Target, a phage protein from Hyphomicrobiales: MIEVQRVGEGDPLDFEVVVREGESETRHRVTMSDVKSKQLTAGKHTPERCLEAAFRFLLDREPKESILARFDMSVISRYFPEFEQELPRYLSRL

Starting design, a 65-residue minibinder: NEEEEEEREELERIINALFELYREARSARDEARRNGDPEAEAIAERIKSIIRRLLAFLLEIQAEQ

Predicted complex (target, then binder):
Amino acid sequence: MIEVQRVGEGDPLDFEVVVREGESETRHRVTMSDVKSKQLTAGKHTPERCLEAAFRFLLDREPKESILARFDMSVISRYFPEFEQELPRYLSRL
Amino acid sequence: NEEEEEEREELERIINALFELYREARSARDEARRNGDPEAEAIAERIKSIIRRLLAFLLEIQAEQ
């Protein structure tokens, strides 16, 4: 289960993402520019939906404990070059 | 100034190199899984963990510049 909460105003956008699996949870602080959000979603989804889809992509590939505690959204494609190509699939399932 | 700019460029090169190494370690982990080699898999996971922590530290330093 993935929960996304906006925790600040301004640019870049600032979020806390909580990932829960049974009794364990991890928390992640993620930033994303408004421009990047619109680029990634083709303007069709909110930044919160974009982050949920991004975390579903990451969790298919890494356990929640391996996801960085603090990062900017742009970092994901540096770890996984296929991220931007695959993200639309995850957005379509929301 | 020129010295500060050179330091930023060097940090970026180090970060890029660490991302390349991370991806190589992940590839080795995946290959070890395909081959049923749990010792090689565990080594690759440890290397990934170390690189991830270095990247977290260096990315924070970069963001402060």
């Amino acid at each position: 289960m993935i929960e996304v909460q906006r925790v600040g105003e301004g640019d870049p956008l600032d979020f806390e993402v909580v990932v829960r699996e049974g009794e364990s949870e991890t928390r992640h602080r993620v930033t994303m520019s408004d421009v990047k959000s619109k680029q990634l979603t083709a303007g069709k989804h909110t930044p919160e939906r974009c982050l949920e889809a991004a975390f579903r992509f990451l969790l298919d590939r890494e356990p929640k404990e391996s996801i960085l505690a603090r990062f900017d959204m742009s970092v994901i494609s540096r770890y996984f070059p296929e991220f931007e190509q695959e993200l639309p699939r995850y957005l379509s399932r929301l | 100034n020129e010295e500060e700019e050179e330091e930023r460029e060097e940090l970026e090169r180090i970060i890029n190199a660490l991302f390349e190494l991370y991806r190589e370690a992940r590839s080795a982990r995946d290959e070890a899984r395909r081959n049923g080699d749990p010792e090689a898999e565990a080594i690759a996971e440890r290397i990934k963990s170390i690189i991830r922590r270095l990247l977290a530290f260096l990315l924070e330093i970069q963001a402060e510049q």

The site centred on target R78 and Y79, neighbours on one helix. From the binder's first helix, E12 and N16 engaged R78, F19 lay against R78 and Y79, and R23 and R26 hydrogen-bonded to their backbone. Binder Y22 reached target E62 and Y79. From the second helix, K48 paired with target E62, R52 rested on S66 and L68, L55 on Y79, and L59 on V75.

All structures and outcomes were computed rather than measured, with a model's score of the interface judging each change.

## Step 1: I15E/F19T/A56Y

I15E/F19T/A56Y was a much poorer predicted binder than the starting design, the first baseline. Binder F19 had covered target R78 and Y79, while I15 had grazed target R78 and A56 target L68. The variant could not be placed reliably. Losing the aromatic ring was a plausible cause, but no substitution was isolated.

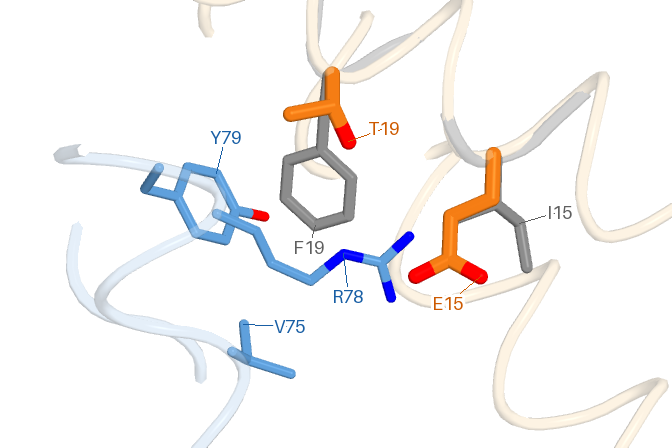
F19T and I15E overlaid on the earlier pose near target V75, R78 and Y79, with old side chains gray, new ones orange and target residues blue. Only one of the repeated predictions is pictured each time, with dashes for its possible hydrogen bonds; the text follows the consensus of the predictions, so the two can differ.

## Step 2: F19V

F19V alone was inferior to the baseline by the score. No dependable binding arrangement emerged. Valine is short and branches close to the backbone, so it probably could not span target R78 and Y79 as the ring had.

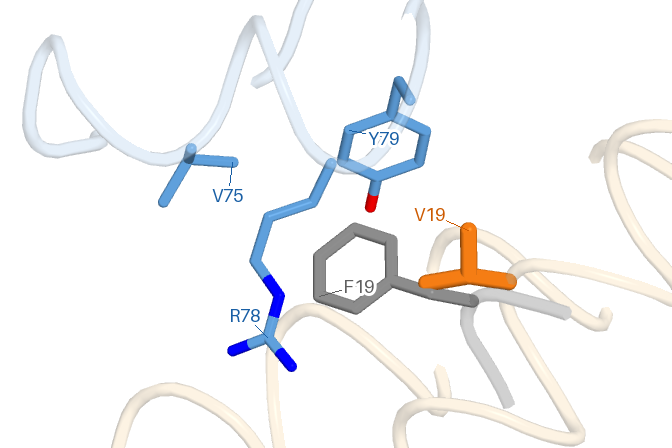
F19V beside target V75, R78 and Y79.

## Step 3: F19Y/R52L/L59M

F19Y/R52L/L59M gave a poorer predicted binder. Binder Y19 still lay against target R78 and Y79, and L52 kept target S66 while exchanging L68 for Y79. Binder M59 only brushed target V75, where leucine had sat snugly. Elsewhere, binder R29 gained a salt bridge to target E62, while binder E45 hydrogen-bonded to target S66 and approached the like-charged E62. Looser packing or repulsion may have outweighed the gains.

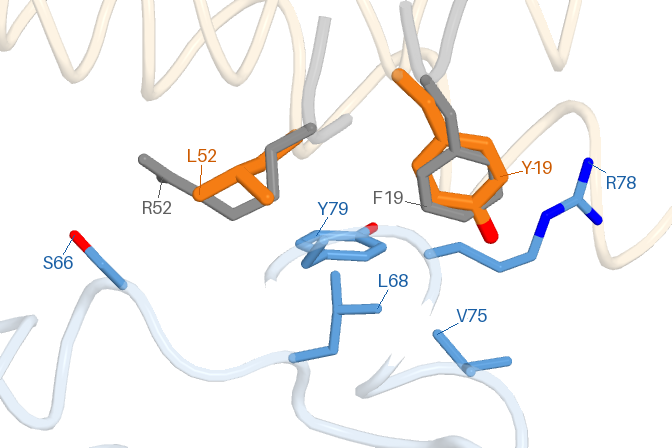
R52L and F19Y with target S66, L68, R78 and Y79.

## Step 4: L59W

By the score, L59W was inferior to the baseline. Tryptophan contacted target V75 as leucine had, finding no new partner despite its bulk. Binder R29 again paired with target E62, and binder E45 again neared that acid, a possible cost.

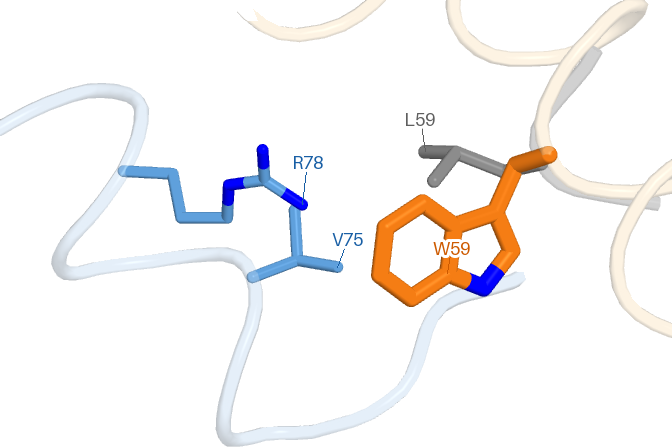
L59W near target V75 and R78.

## Step 5: K48L

K48L scored about level with the baseline and was not kept. The salt bridge from the second helix to target E62 disappeared, and leucine found no lasting contact. The pair apparently contributed little, as is common when water competes for both charges.

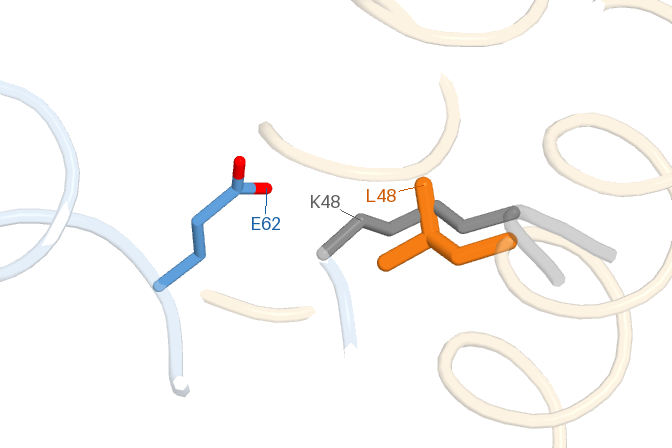
K48L opposite target E62.

## Step 6: F19M

F19M made a poorer predicted binder. Methionine preserved the contacts with target R78 and Y79, but a flexible chain may have matched their flat groups less well than a ring. Binder E45 also came close to target E62, offering a second explanation.

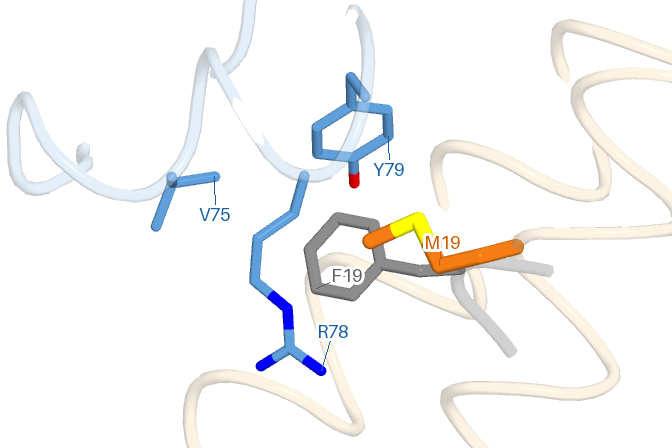
F19M with target V75, R78 and Y79.

## Step 7: R26F

R26F was superior by the score and became the baseline. Arginine, on the first helix, had hydrogen-bonded to the backbone of target Y79 and leaned on F80. Phenylalanine gave up that bond but nestled against target R61, E62 and F80. Binder F19 also gained contact with target V75, and binder R23 with target Y79. The ring probably suited a patch formed by F80 and the carbon stems of the two charged residues.

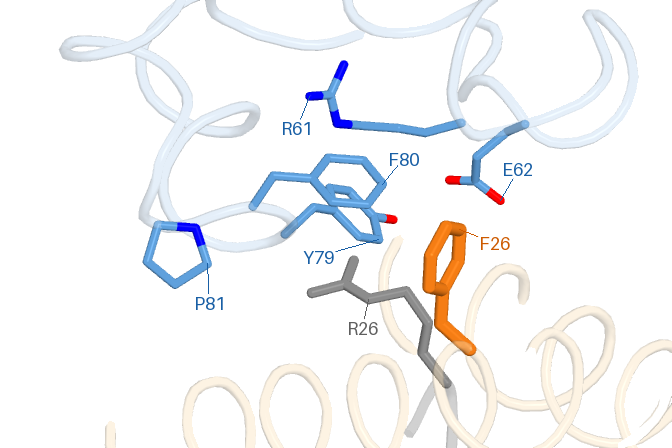
R26F among target R61, E62, Y79, F80 and P81.

## Step 8: E12W/F19Y/R52F

E12W/F19Y/R52F was far inferior to the new baseline by the score. Its position on the target was uncertain. Tryptophan could not reproduce binder E12's salt bridge to target R78, nor phenylalanine the hydrogen bond from binder R52 to the backbone of target S66. Either loss, or the hydroxyl added at position 19, could have mattered.

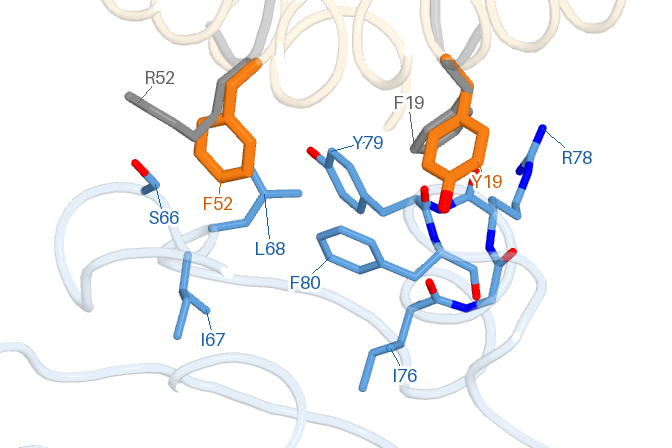
F19Y and R52F overlaid on the earlier pose near target S66, L68, R78 and Y79.

## Step 9: R23K

R23K produced a much poorer predicted binder. Arginine had hydrogen-bonded to the backbone of target R78 and lain along Y79 and P81; with lysine, no convincing complex was modelled. Positive charge alone seemed insufficient, suggesting a need for arginine's reach and flat guanidinium group.

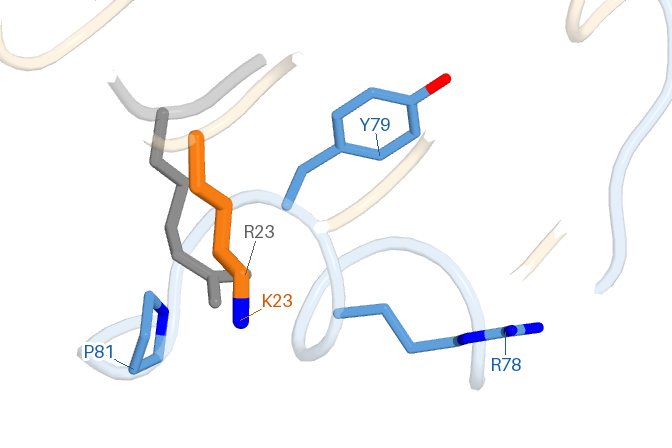
R23K beside target R78, Y79 and P81.

## Step 10: E45L

With E45L, the design was far inferior by the score. This second-helix glutamate had no persistent target contact in the baseline, and the variant lacked a reliable placement, so the contacts did not explain the result. Although E45 had approached target E62 in earlier variants, replacing its charge with leucine was no remedy.

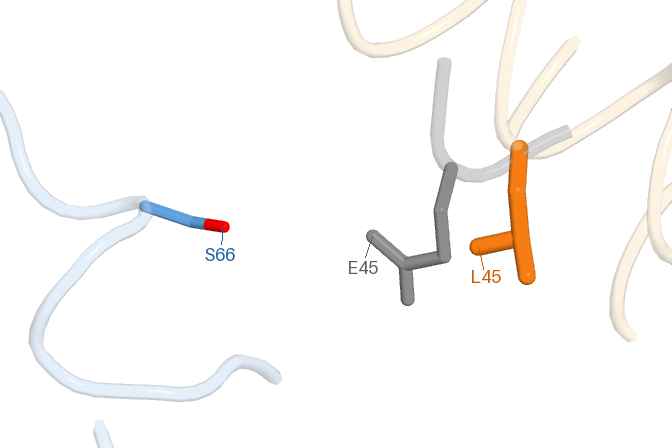
E45L near target S66.

## Step 11: F19I/R23E/L59N

F19I/R23E/L59N was a much poorer predicted binder, with no trustworthy orientation. It removed the ring covering target V75, R78 and Y79, replaced the donor to the R78 backbone with an acid, and put a polar amide where leucine had met V75. Each was a plausible liability, but their shares were unknown.

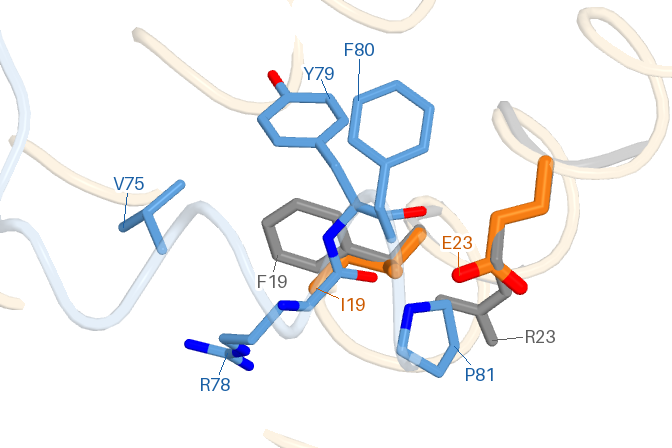
F19I and R23E overlaid on the earlier pose near target V75, R78, Y79 and P81.

## Step 12: I15G/Y22P/L59F

The score rated I15G/Y22P/L59F far inferior, and the complex was left unresolved. Binder Y22 had hydrogen-bonded to target E62 and rested on Y79, while binder I15 had skimmed target R78 and L59 had met target V75. Besides removing side-chain contacts, glycine and proline may have destabilized the first helix.

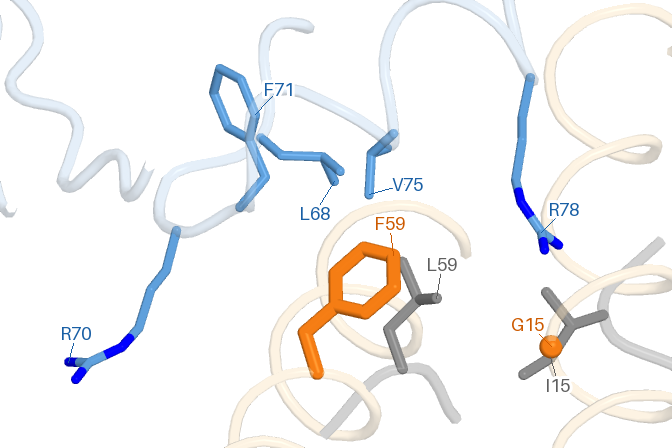
L59F and I15G with target L68, R70, F71, V75 and R78.

## Step 13: E12K/I15R/Y22D

E12K/I15R/Y22D yielded a much poorer predicted binder that could not be positioned with confidence. In the baseline geometry, binder K12 and R15 would have faced the positive target R78, and binder D22 the negative target E62. Repulsion in place of a salt bridge and a hydrogen bond was a likely cause.

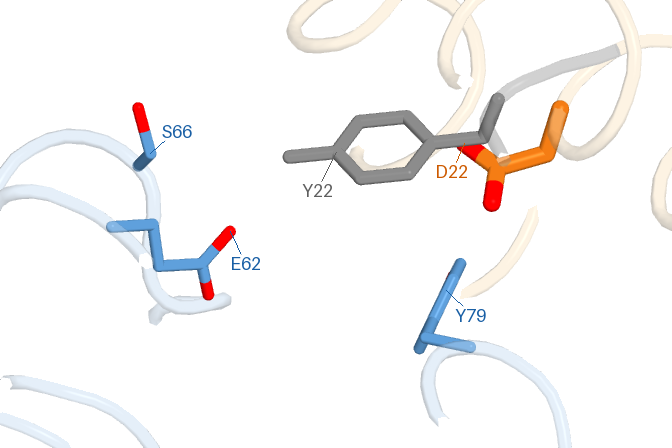
Y22D near target E62, S66 and Y79.

## Step 14: N16S

N16S gave a better predicted binder and was carried forward with R26F. Both asparagine and serine hydrogen-bonded from the first helix to target R78. The smaller side chain may have accommodated that arginine more easily, though the contacts showed no difference.

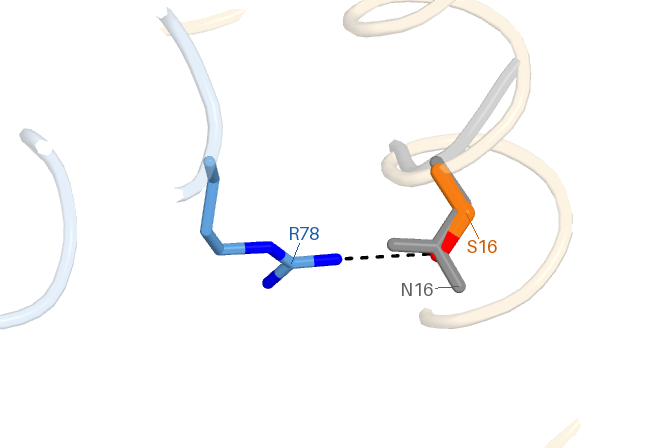
N16S beside target R78.

## Step 15: I15L/A17S/S49A

I15L/A17S/S49A proved superior by the score, and all three substitutions joined the baseline. Binder L15 only grazed target R78, as isoleucine had, and positions 17 and 49 had no stable target contact before or after. The contacts left the gain unexplained. Leucine and alanine favor helices more than the residues they replaced, but A17S ran the other way, and none was tested alone.

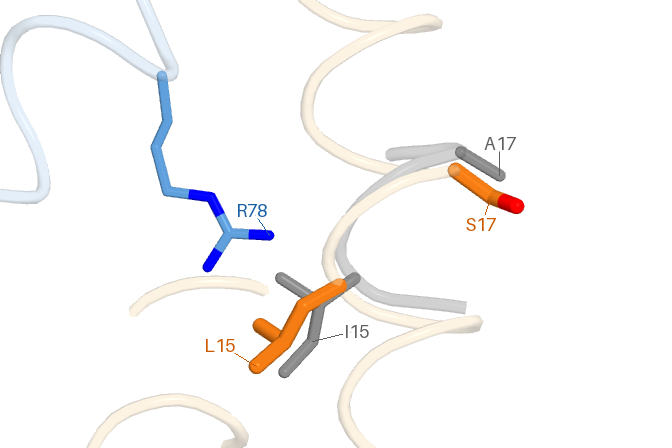
I15L and A17S with target R78.

## Step 16: L21A/A40R/E64A

L21A/A40R/E64A was comparable to the baseline by the score and was not adopted. None of these binder positions engaged the target consistently in either design, which fitted the lack of change.

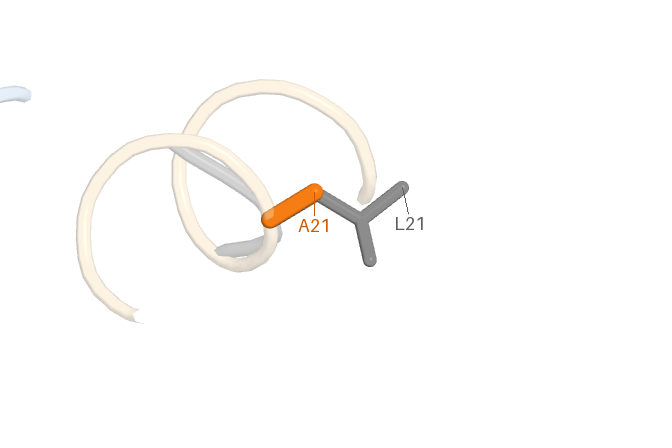
L21A, with no target residue close enough to draw.

## Step 17: L55A

L55A left a much poorer predicted binder. Leucine had pressed against target Y79 from the second helix, whereas alanine scarcely reached it. Binder F19 also lost target V75, binder R23 lost target Y79, and a baseline salt bridge between binder E60 and target R70 broke. A new hydrogen bond from binder R29 to the backbone of target R61 did not compensate. These scattered losses suggested that L55 helped seat both helices.

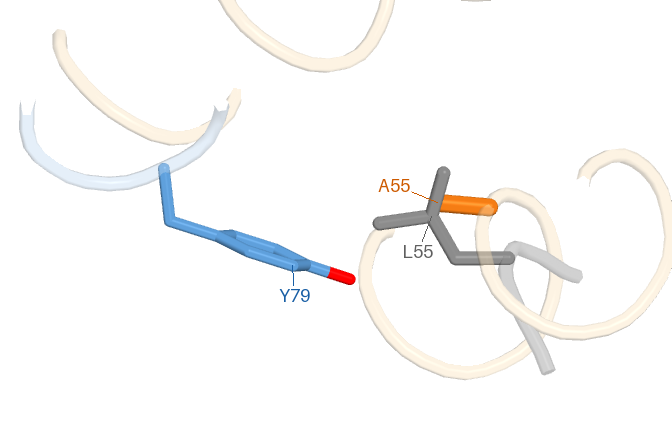
L55A opposite target Y79.

## The resulting design

The best design carried I15L/N16S/A17S/R26F/S49A. It was a far better predicted binder than the start, with a confidently modelled interface.

Final sequence: NEEEEEEREELERILSSLFELYREAFSARDEARRNGDPEAEAIAERIKAIIRRLLAFLLEIQAEQ

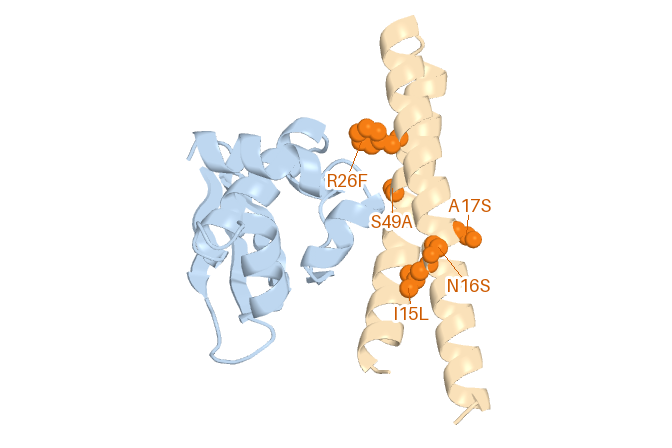
The final complex, with the target pale blue, the binder pale orange and side chains that differ from the start as orange spheres.

## What the predictions favored

The predictions favored substantial nonpolar side chains around target Y79 and F80. At binder position 19, phenylalanine outscored valine and methionine; at 26, it outscored arginine. Leucine was preferred to alanine at 55, against target Y79, and to tryptophan at 59, against target V75.

Polar contacts framed this core. Target R78 was met by binder E12, a small hydrogen-bonding serine at 16, and arginine at 23, which reached its backbone. Binder Y22 linked target E62 and Y79, R52 lay on target S66, and E60 paired with target R70, although E12, Y22, R52 and E60 were never changed alone. The salt bridge from binder K48 appeared dispensable.

The predictions argued against shrinking binder F19 or L55, exchanging R23 for lysine, or putting leucine at 45, despite that position's lack of a lasting contact. More tentatively, since the evidence came from combined substitutions, they also disfavored helix breakers in the first helix and like charges facing target R78 or E62.